Interviewer: The site on mitochondrial glutaredoxin-related protein 5 mixes exposed hydrophobic side chains with charged and polar ones. How does a small helical binder cover the first kind while accommodating the rest?

The target sequence is: MNTLIRSTARCFRAGAVLNIPQVDRHLPYASARLMCSADIEKNVAEMVKKDKVVVFMKGTPAQPMCGFSNAVVQILRMHGVDDYASYNVLEDQDIRQGVKTFSNWPTIPQVFFNGEFVGGCDILLQMHQNGDLVDEFKKLGISSALLDAEQESK

The starting 94-residue minibinder is: MDFDEAREEIERIFRVMKKLFKEAIKRMKKDGAPPEGIRQIELNLRLAEAYLRLFRRSKNVEEMERIVRRFLEMLITMLRIMARGGSDFDDEDD

Structure prediction before any mutation:
């Protein structure tokens, strides 16, 4: 009974969540530094196909460096989606620019489902709020934690 | 015996945090803060509202604890980003 209160208080009082890096599916990418524009676009086209969910972000899922990138991580976490490929665009300016050209979208983060551009944090949040994101995960073969809870309600 | 009291106290903490975000947004707009900084706090308010909705629908202690832990992790990440002085506000990206 009091376990929830004590667990919550312990987390809150510690003030520092232990910095245990979450490194699964974070894929640091070292581009071929002398690639031309066409080679960079081809490379991005392969990167977006590495997983069912691919995120280009500032930082990593364990340590987002931008509030908008953090929002994408949080939305995916709300759905129980923790196993996805991510690329930290701060590590490679050619990839940072290349993904914007590839998607024709000017900002980071960028989210891809099955190699198809979905949007950034605002679009992902909108899809979350209207229930569309649950359906998109189902198309990917990913069972959202929110779908199971809602379908199992009496 | 205290299960419902714990739930209400945590829900009150969510409401306090939402109010603090709203006050921060109001102050930032009054002080002429950069629009990208205002957008980020507005986004965090929407995320807090989303977490509160998940918390209200939780059906057991394990779900409640998980949701609270994830919300606290979001807040800690936000504080780290703010402490860095806004390097994520470079032109063109956000």

Designer: Its second helix lies across target Phe68, Ala71 and Met78, its third runs past target Met65 and Arg77, and its acidic tail reaches target Lys58. All structures and binding effects here are inferred by computation, not observed. Each trial mutates the parent sequence, meaning the best binder so far.

Interviewer: What comes of p.Ala6Phe, p.Ala50Leu and p.Leu72Glu together?

Designer: The modelled interaction gets weaker. Binder Leu50 keeps alanine's contact with target Met78 and adds His128. Binder positions 6 and 72, previously unengaged, now meet the target's N-terminal segment, and the pose shifts. No single mutation can be blamed.

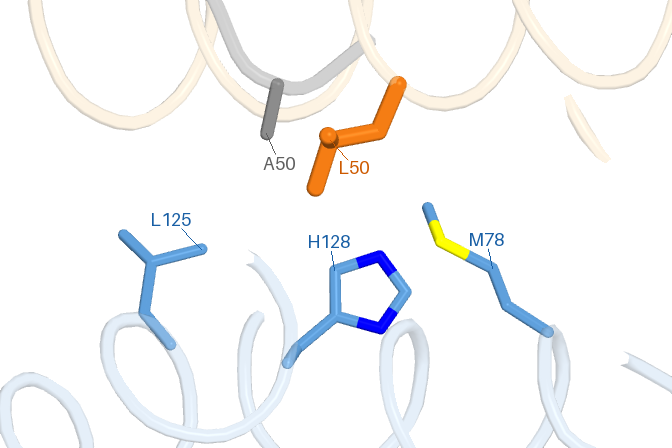
Binder p.Ala50Leu, old side chain gray and new orange, with target Met78, Leu125 and His128 in blue. Each close-up shows one of several predicted models, with close polar atoms joined by dashes; the discussion ignores those that don't recur across predictions.

Interviewer: And p.Ala50Gly, p.Arg84Tyr and p.Asp93Phe?

Designer: That set scores below the parent sequence. Binder Gly50 hardly reaches target Met78, position 84 lets go of target Met65, and the tail's salt bridge from position 93 to target Lys58 disappears. Any of these could contribute.

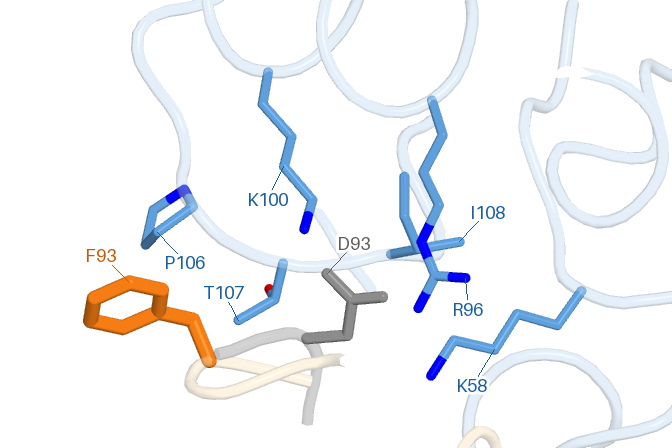
Binder p.Asp93Phe near target Lys58, Pro106 and Thr107.

Interviewer: What does p.Ala50Ser do alone?

Designer: The prediction is essentially unchanged. Serine preserves the packing on target Met78 and adds a hydrogen bond to target His128, but that is not enough to replace the parent sequence.

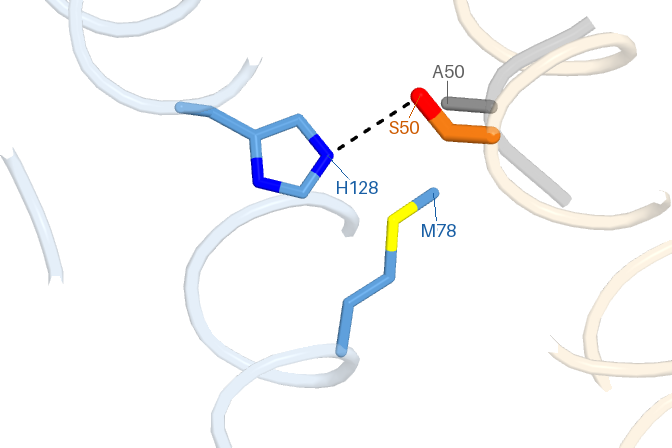
Binder p.Ala50Ser with target Met78 and His128.

Interviewer: How about p.Asn60Asp?

Designer: It scores level with the parent sequence. This binder loop position makes no lasting target contact as either amide or acid.

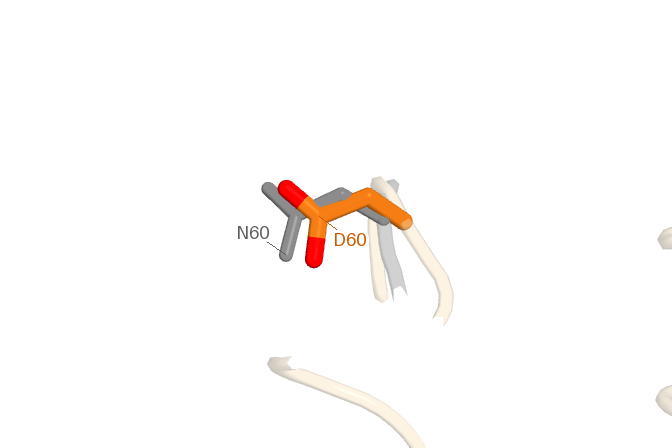
Binder p.Asn60Asp, with no target residue close enough to draw.

Interviewer: Suppose we combine p.Gln40Val, p.Ala50Leu and p.Arg84Lys.

Designer: There is no clear predicted gain or loss. Binder position 40 moves its contact from target Gly67 to Phe68, binder Leu50 again adds target His128, and binder Lys84 loses target Met65. The effects may be small or may cancel.

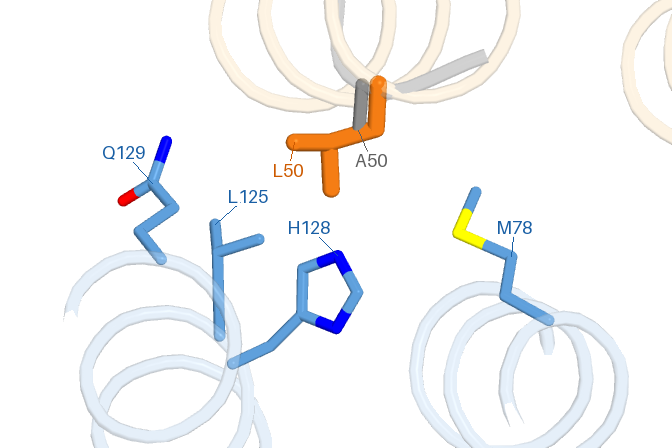
Binder p.Ala50Leu with target Met78, Leu125, His128 and Gln129.

Interviewer: What about p.Gln40Asp?

Designer: It is predicted to weaken binding. Glutamine in the binder's second helix rests on target Gly67, which the shorter aspartate only grazes. A charge may also sit poorly beside target Phe68. A new salt bridge between binder Lys59 and target Glu152 does not compensate.

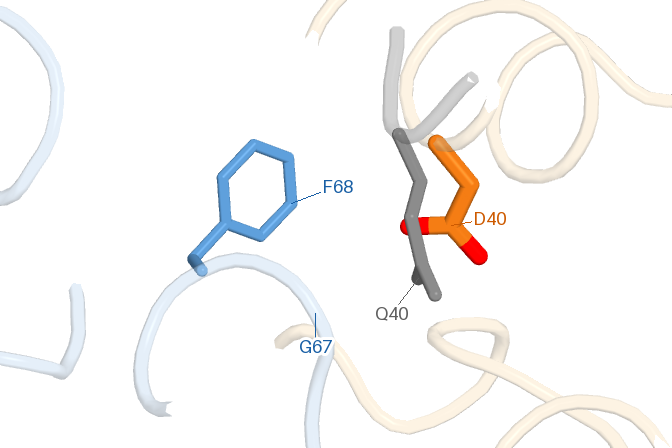
Binder p.Gln40Asp beside target Gly67 and Phe68.

Interviewer: How do p.Tyr51Asp, p.Glu65Trp and p.Asp93Glu fare?

Designer: They bring a large predicted loss. Binder position 51 still touches target Met78 but gives up its hydrogen bond to Gln74, and binder Glu93 fails to keep the bridge to target Lys58. Binder position 65 stays unengaged. The pose shifts, taking binder Arg46, Ala50 and Leu54 off their partners, so the disruption extends beyond the mutations.

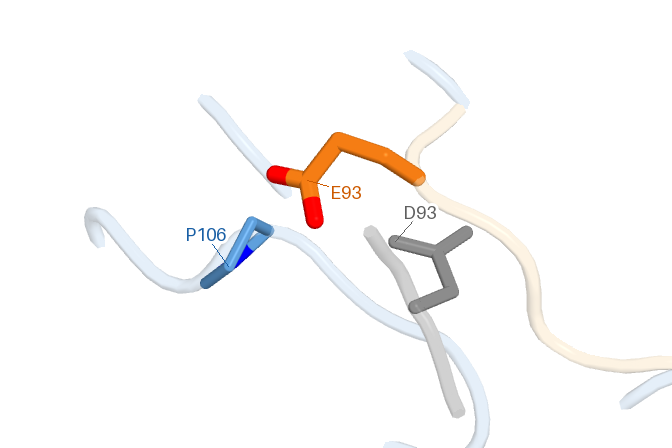
Binder p.Asp93Glu near target Pro106, with the old binder laid onto the new pose.

Interviewer: And p.Val68Leu, in the third helix?

Designer: The calculation disfavors it. Valine has no stable target contact, whereas leucine packs against target Leu4, Ile5 and Thr8, and the pose moves. As in the first trial, engaging the target's N-terminal segment may come at the main site's expense.

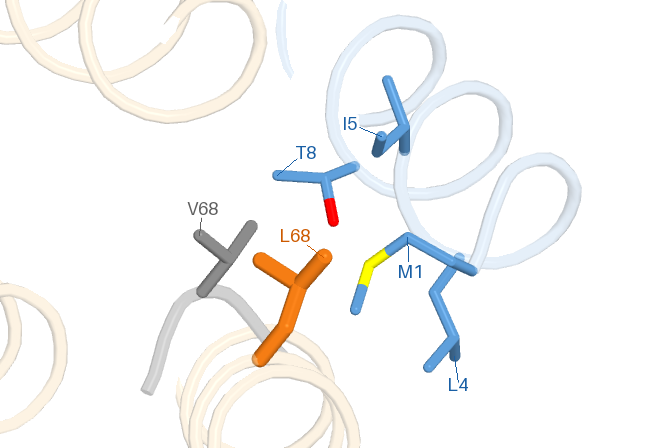
Binder p.Val68Leu with target Met1, Leu4, Ile5 and Thr8.

Interviewer: What happens with p.Arg46Ala, p.Arg70Met and p.Asp90Phe?

Designer: The modelled interaction gets stronger, and this becomes the parent sequence. Binder Arg70 hydrogen-bonds to the backbone of target Arg77 but puts two positive charges close together. Methionine keeps the packing without the repulsion, a plausible source of the gain. However, the trial cannot separate that from binder Ala46, which loosens contact with target Leu125, or binder Phe90, which gives up a faint touch on target Lys58.

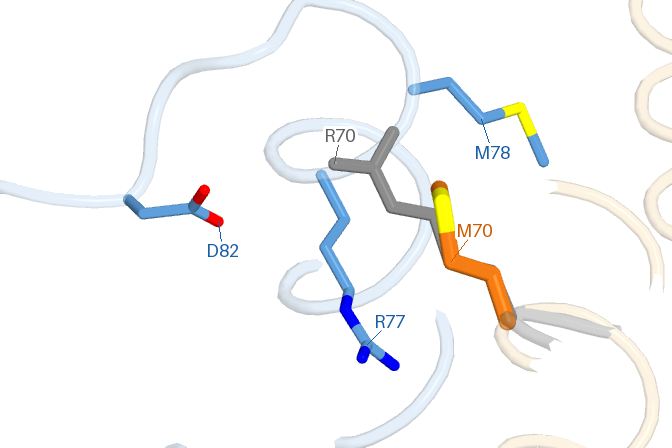
Binder p.Arg70Met with target Arg77, Met78 and Asp82.

Interviewer: On that background, what of p.Glu36Pro, p.Phe89Ile and p.Glu92Lys?

Designer: The calculation is indifferent. Binder position 36 skims target Phe68 either way, binder Ile89 just brushes target Cys66, and binder position 92 stays free. Binder Asp94 picks up target Lys58 and Ile108 to no evident advantage.

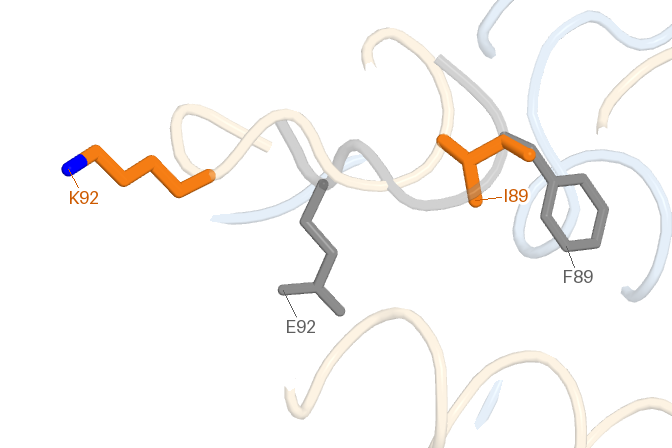
Binder p.Glu92Lys and p.Phe89Ile, with the old binder laid onto the new pose and no target residue close enough to draw.

Interviewer: Does p.Glu92Tyr change anything?

Designer: Predicted binding holds steady. The ring reaches target Thr107, which glutamate does not, but only glancingly.

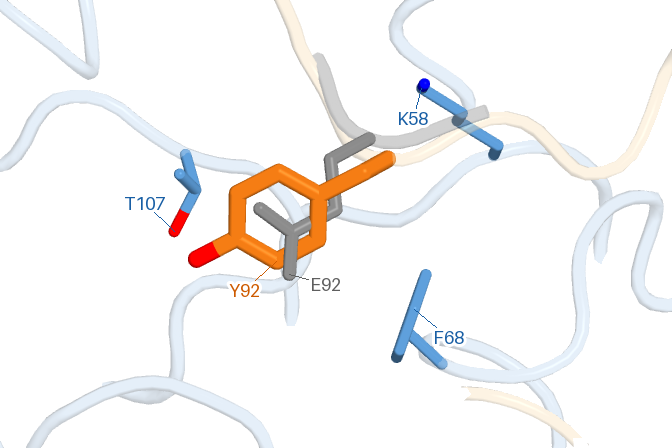
Binder p.Glu92Tyr with target Lys58, Phe68 and Thr107.

Interviewer: And p.Glu92Asp?

Designer: It scores about the same as the parent sequence. Neither acid holds on to the target, so this tail position seems to tolerate varied chemistry.

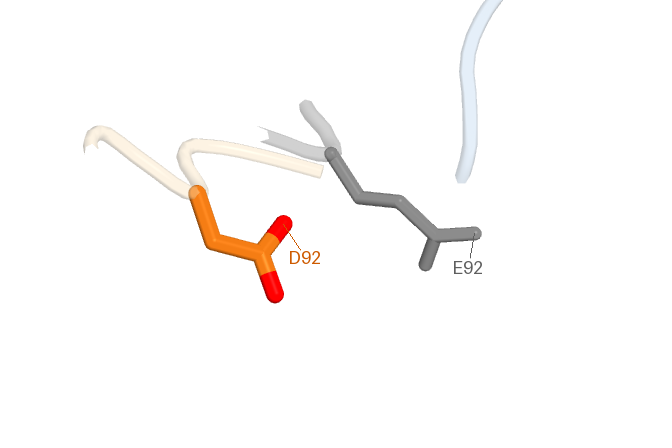
Binder p.Glu92Asp, with the old binder laid onto the new pose and no target residue close enough to draw.

Interviewer: What does p.Tyr51Arg do?

Designer: It is predicted to weaken binding sharply. Arginine keeps tyrosine's hydrogen bond to target Gln74 and packing on Met78, and even bonds to the Gln74 backbone, though binder Ala50 loses target Met78. The contacts hardly explain so large a drop. Perhaps this patch suits a neutral ring better than a charge, especially a positive one near target Arg77.

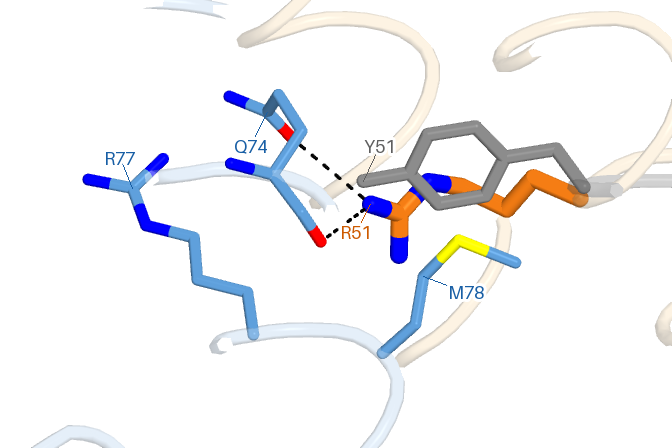
Binder p.Tyr51Arg with target Gln74, Arg77 and Met78.

Interviewer: Consider p.Leu43Lys, p.Leu47Tyr and p.Arg84Tyr.

Designer: They score far below the parent sequence, and no reliable pose emerges, so the new contacts are unknown. In the parent sequence, binder Leu43 covers target Phe68, Ala71 and Cys121, binder Leu47 sits on target Ala71, and binder Arg84 on target Met65. A charge and a bulky ring may not fit where the leucines lie, but none is tested alone.

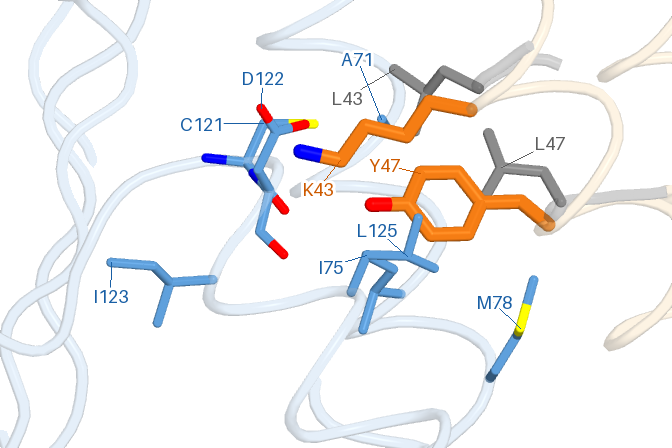
Binder p.Leu47Tyr and p.Leu43Lys, laid onto the earlier pose, with target Ala71, Ile75, Cys121 and Asp122.

Interviewer: How does p.Ala50Ser fare in the current parent sequence?

Designer: Here it is a predicted gain, and it is carried forward. Serine keeps target Met78 and both packs against and hydrogen-bonds to target His128, while binder Phe90 settles onto target Phe68. The same mutation is neutral in the starting binder, so its value appears to depend on the mutations adopted since.

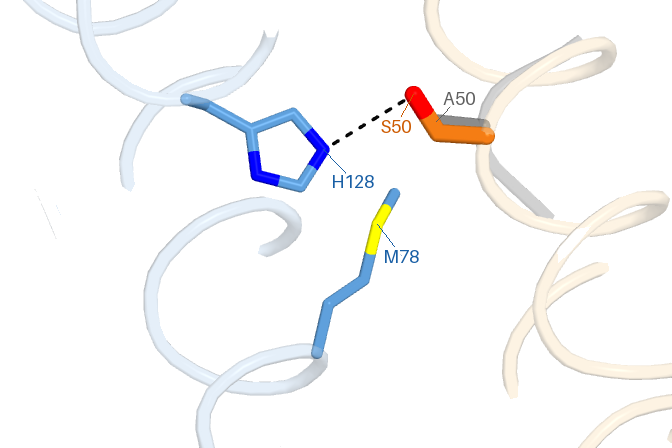
Binder p.Ala50Ser with target Met78 and His128.

Interviewer: What about p.Glu73Asp, p.Ile81Leu and p.Glu92Tyr?

Designer: The modelled interaction is about as strong as before. Binder Asp73 retains the salt bridge to target Arg77 and adds a hydrogen bond to Gln74. Binder Leu81 keeps target Met65 and Cys66 but loses Pro64, and binder Tyr92 stays free. The tail trades some contacts for others, and the parent sequence stands.

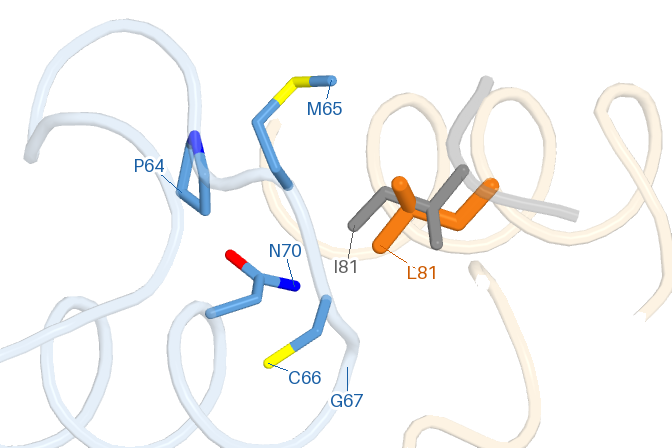
Binder p.Ile81Leu with target Pro64, Met65 and Cys66.

Interviewer: And p.Leu47Ile, p.Tyr51Trp and p.Asp93Pro?

Designer: The combination is disfavored by the calculation. Binder Ile47 and Trp51 keep their predecessors' contacts, adding target Gln74 and Arg77, respectively. But binder Pro93 forfeits aspartate's salt bridges to target Lys58, Arg96 and Lys100, along with a backbone hydrogen bond to Ile108. Binder positions 46, 50 and 70 also lose packing. The tail is a plausible culprit, though not an isolated one.

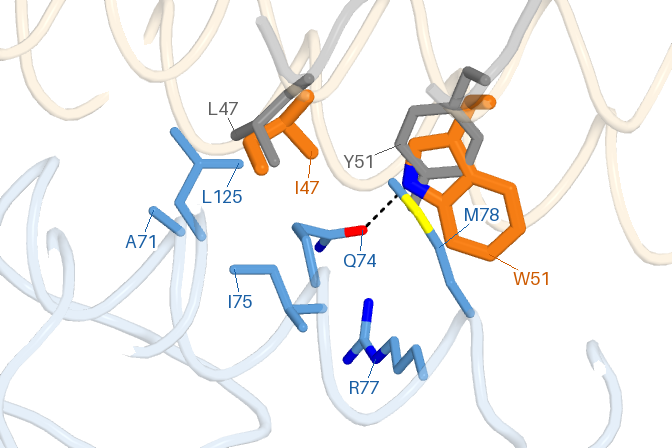
Binder p.Leu47Ile and p.Tyr51Trp with target Ala71, Gln74, Ile75, Arg77 and Met78.

Interviewer: Which design is best overall?

Designer: The one carrying p.Arg46Ala, p.Ala50Ser, p.Arg70Met and p.Asp90Phe. It scores far above the start, with a confidently predicted interface.

Its sequence is: MDFDEAREEIERIFRVMKKLFKEAIKRMKKDGAPPEGIRQIELNLALAESYLRLFRRSKNVEEMERIVRMFLEMLITMLRIMARGGSDFFDEDD

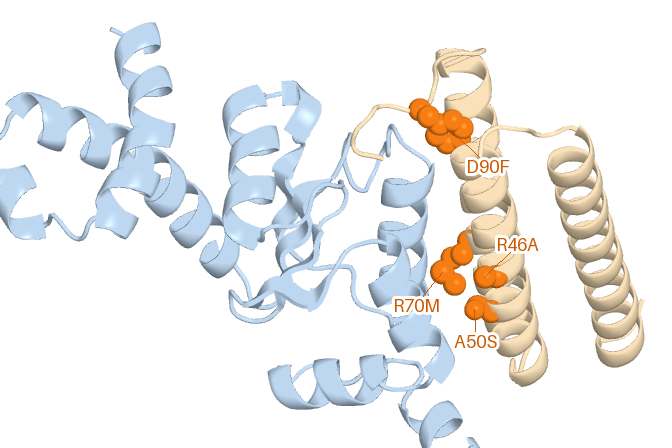
The final complex, target pale blue and binder pale orange, with side chains that differ from the start as orange spheres.

Interviewer: So what does this target want from a binder?

Designer: The predictions favor a hydrophobic center, with binder Leu43, Leu47 and Leu54 covering the target surface from Phe68 to Met78, and binder Ile81 against target Pro64, Met65 and Cys66. They favor tyrosine at binder position 51, which packs on target Met78 while bonding to Gln74, and, in the final background, a small hydroxyl at 50 for target His128.

Around that center, the favored design matches charges. Target Arg77 meets an acid at binder position 73 and a neutral methionine at 70, target Asp122 meets binder Arg39, and the tail's aspartates, notably Asp93, face target Lys58, Arg96 and Lys100. Binder positions 60 and 92 look permissive.

The calculations argue against a charge at binder position 51 or aspartate at 40. More tentatively, they discourage replacing binder Asp93, putting charge or bulk in place of the central leucines, and reaching for the target's N-terminal segment, where extra contacts accompany a shifted pose and weaker predicted binding.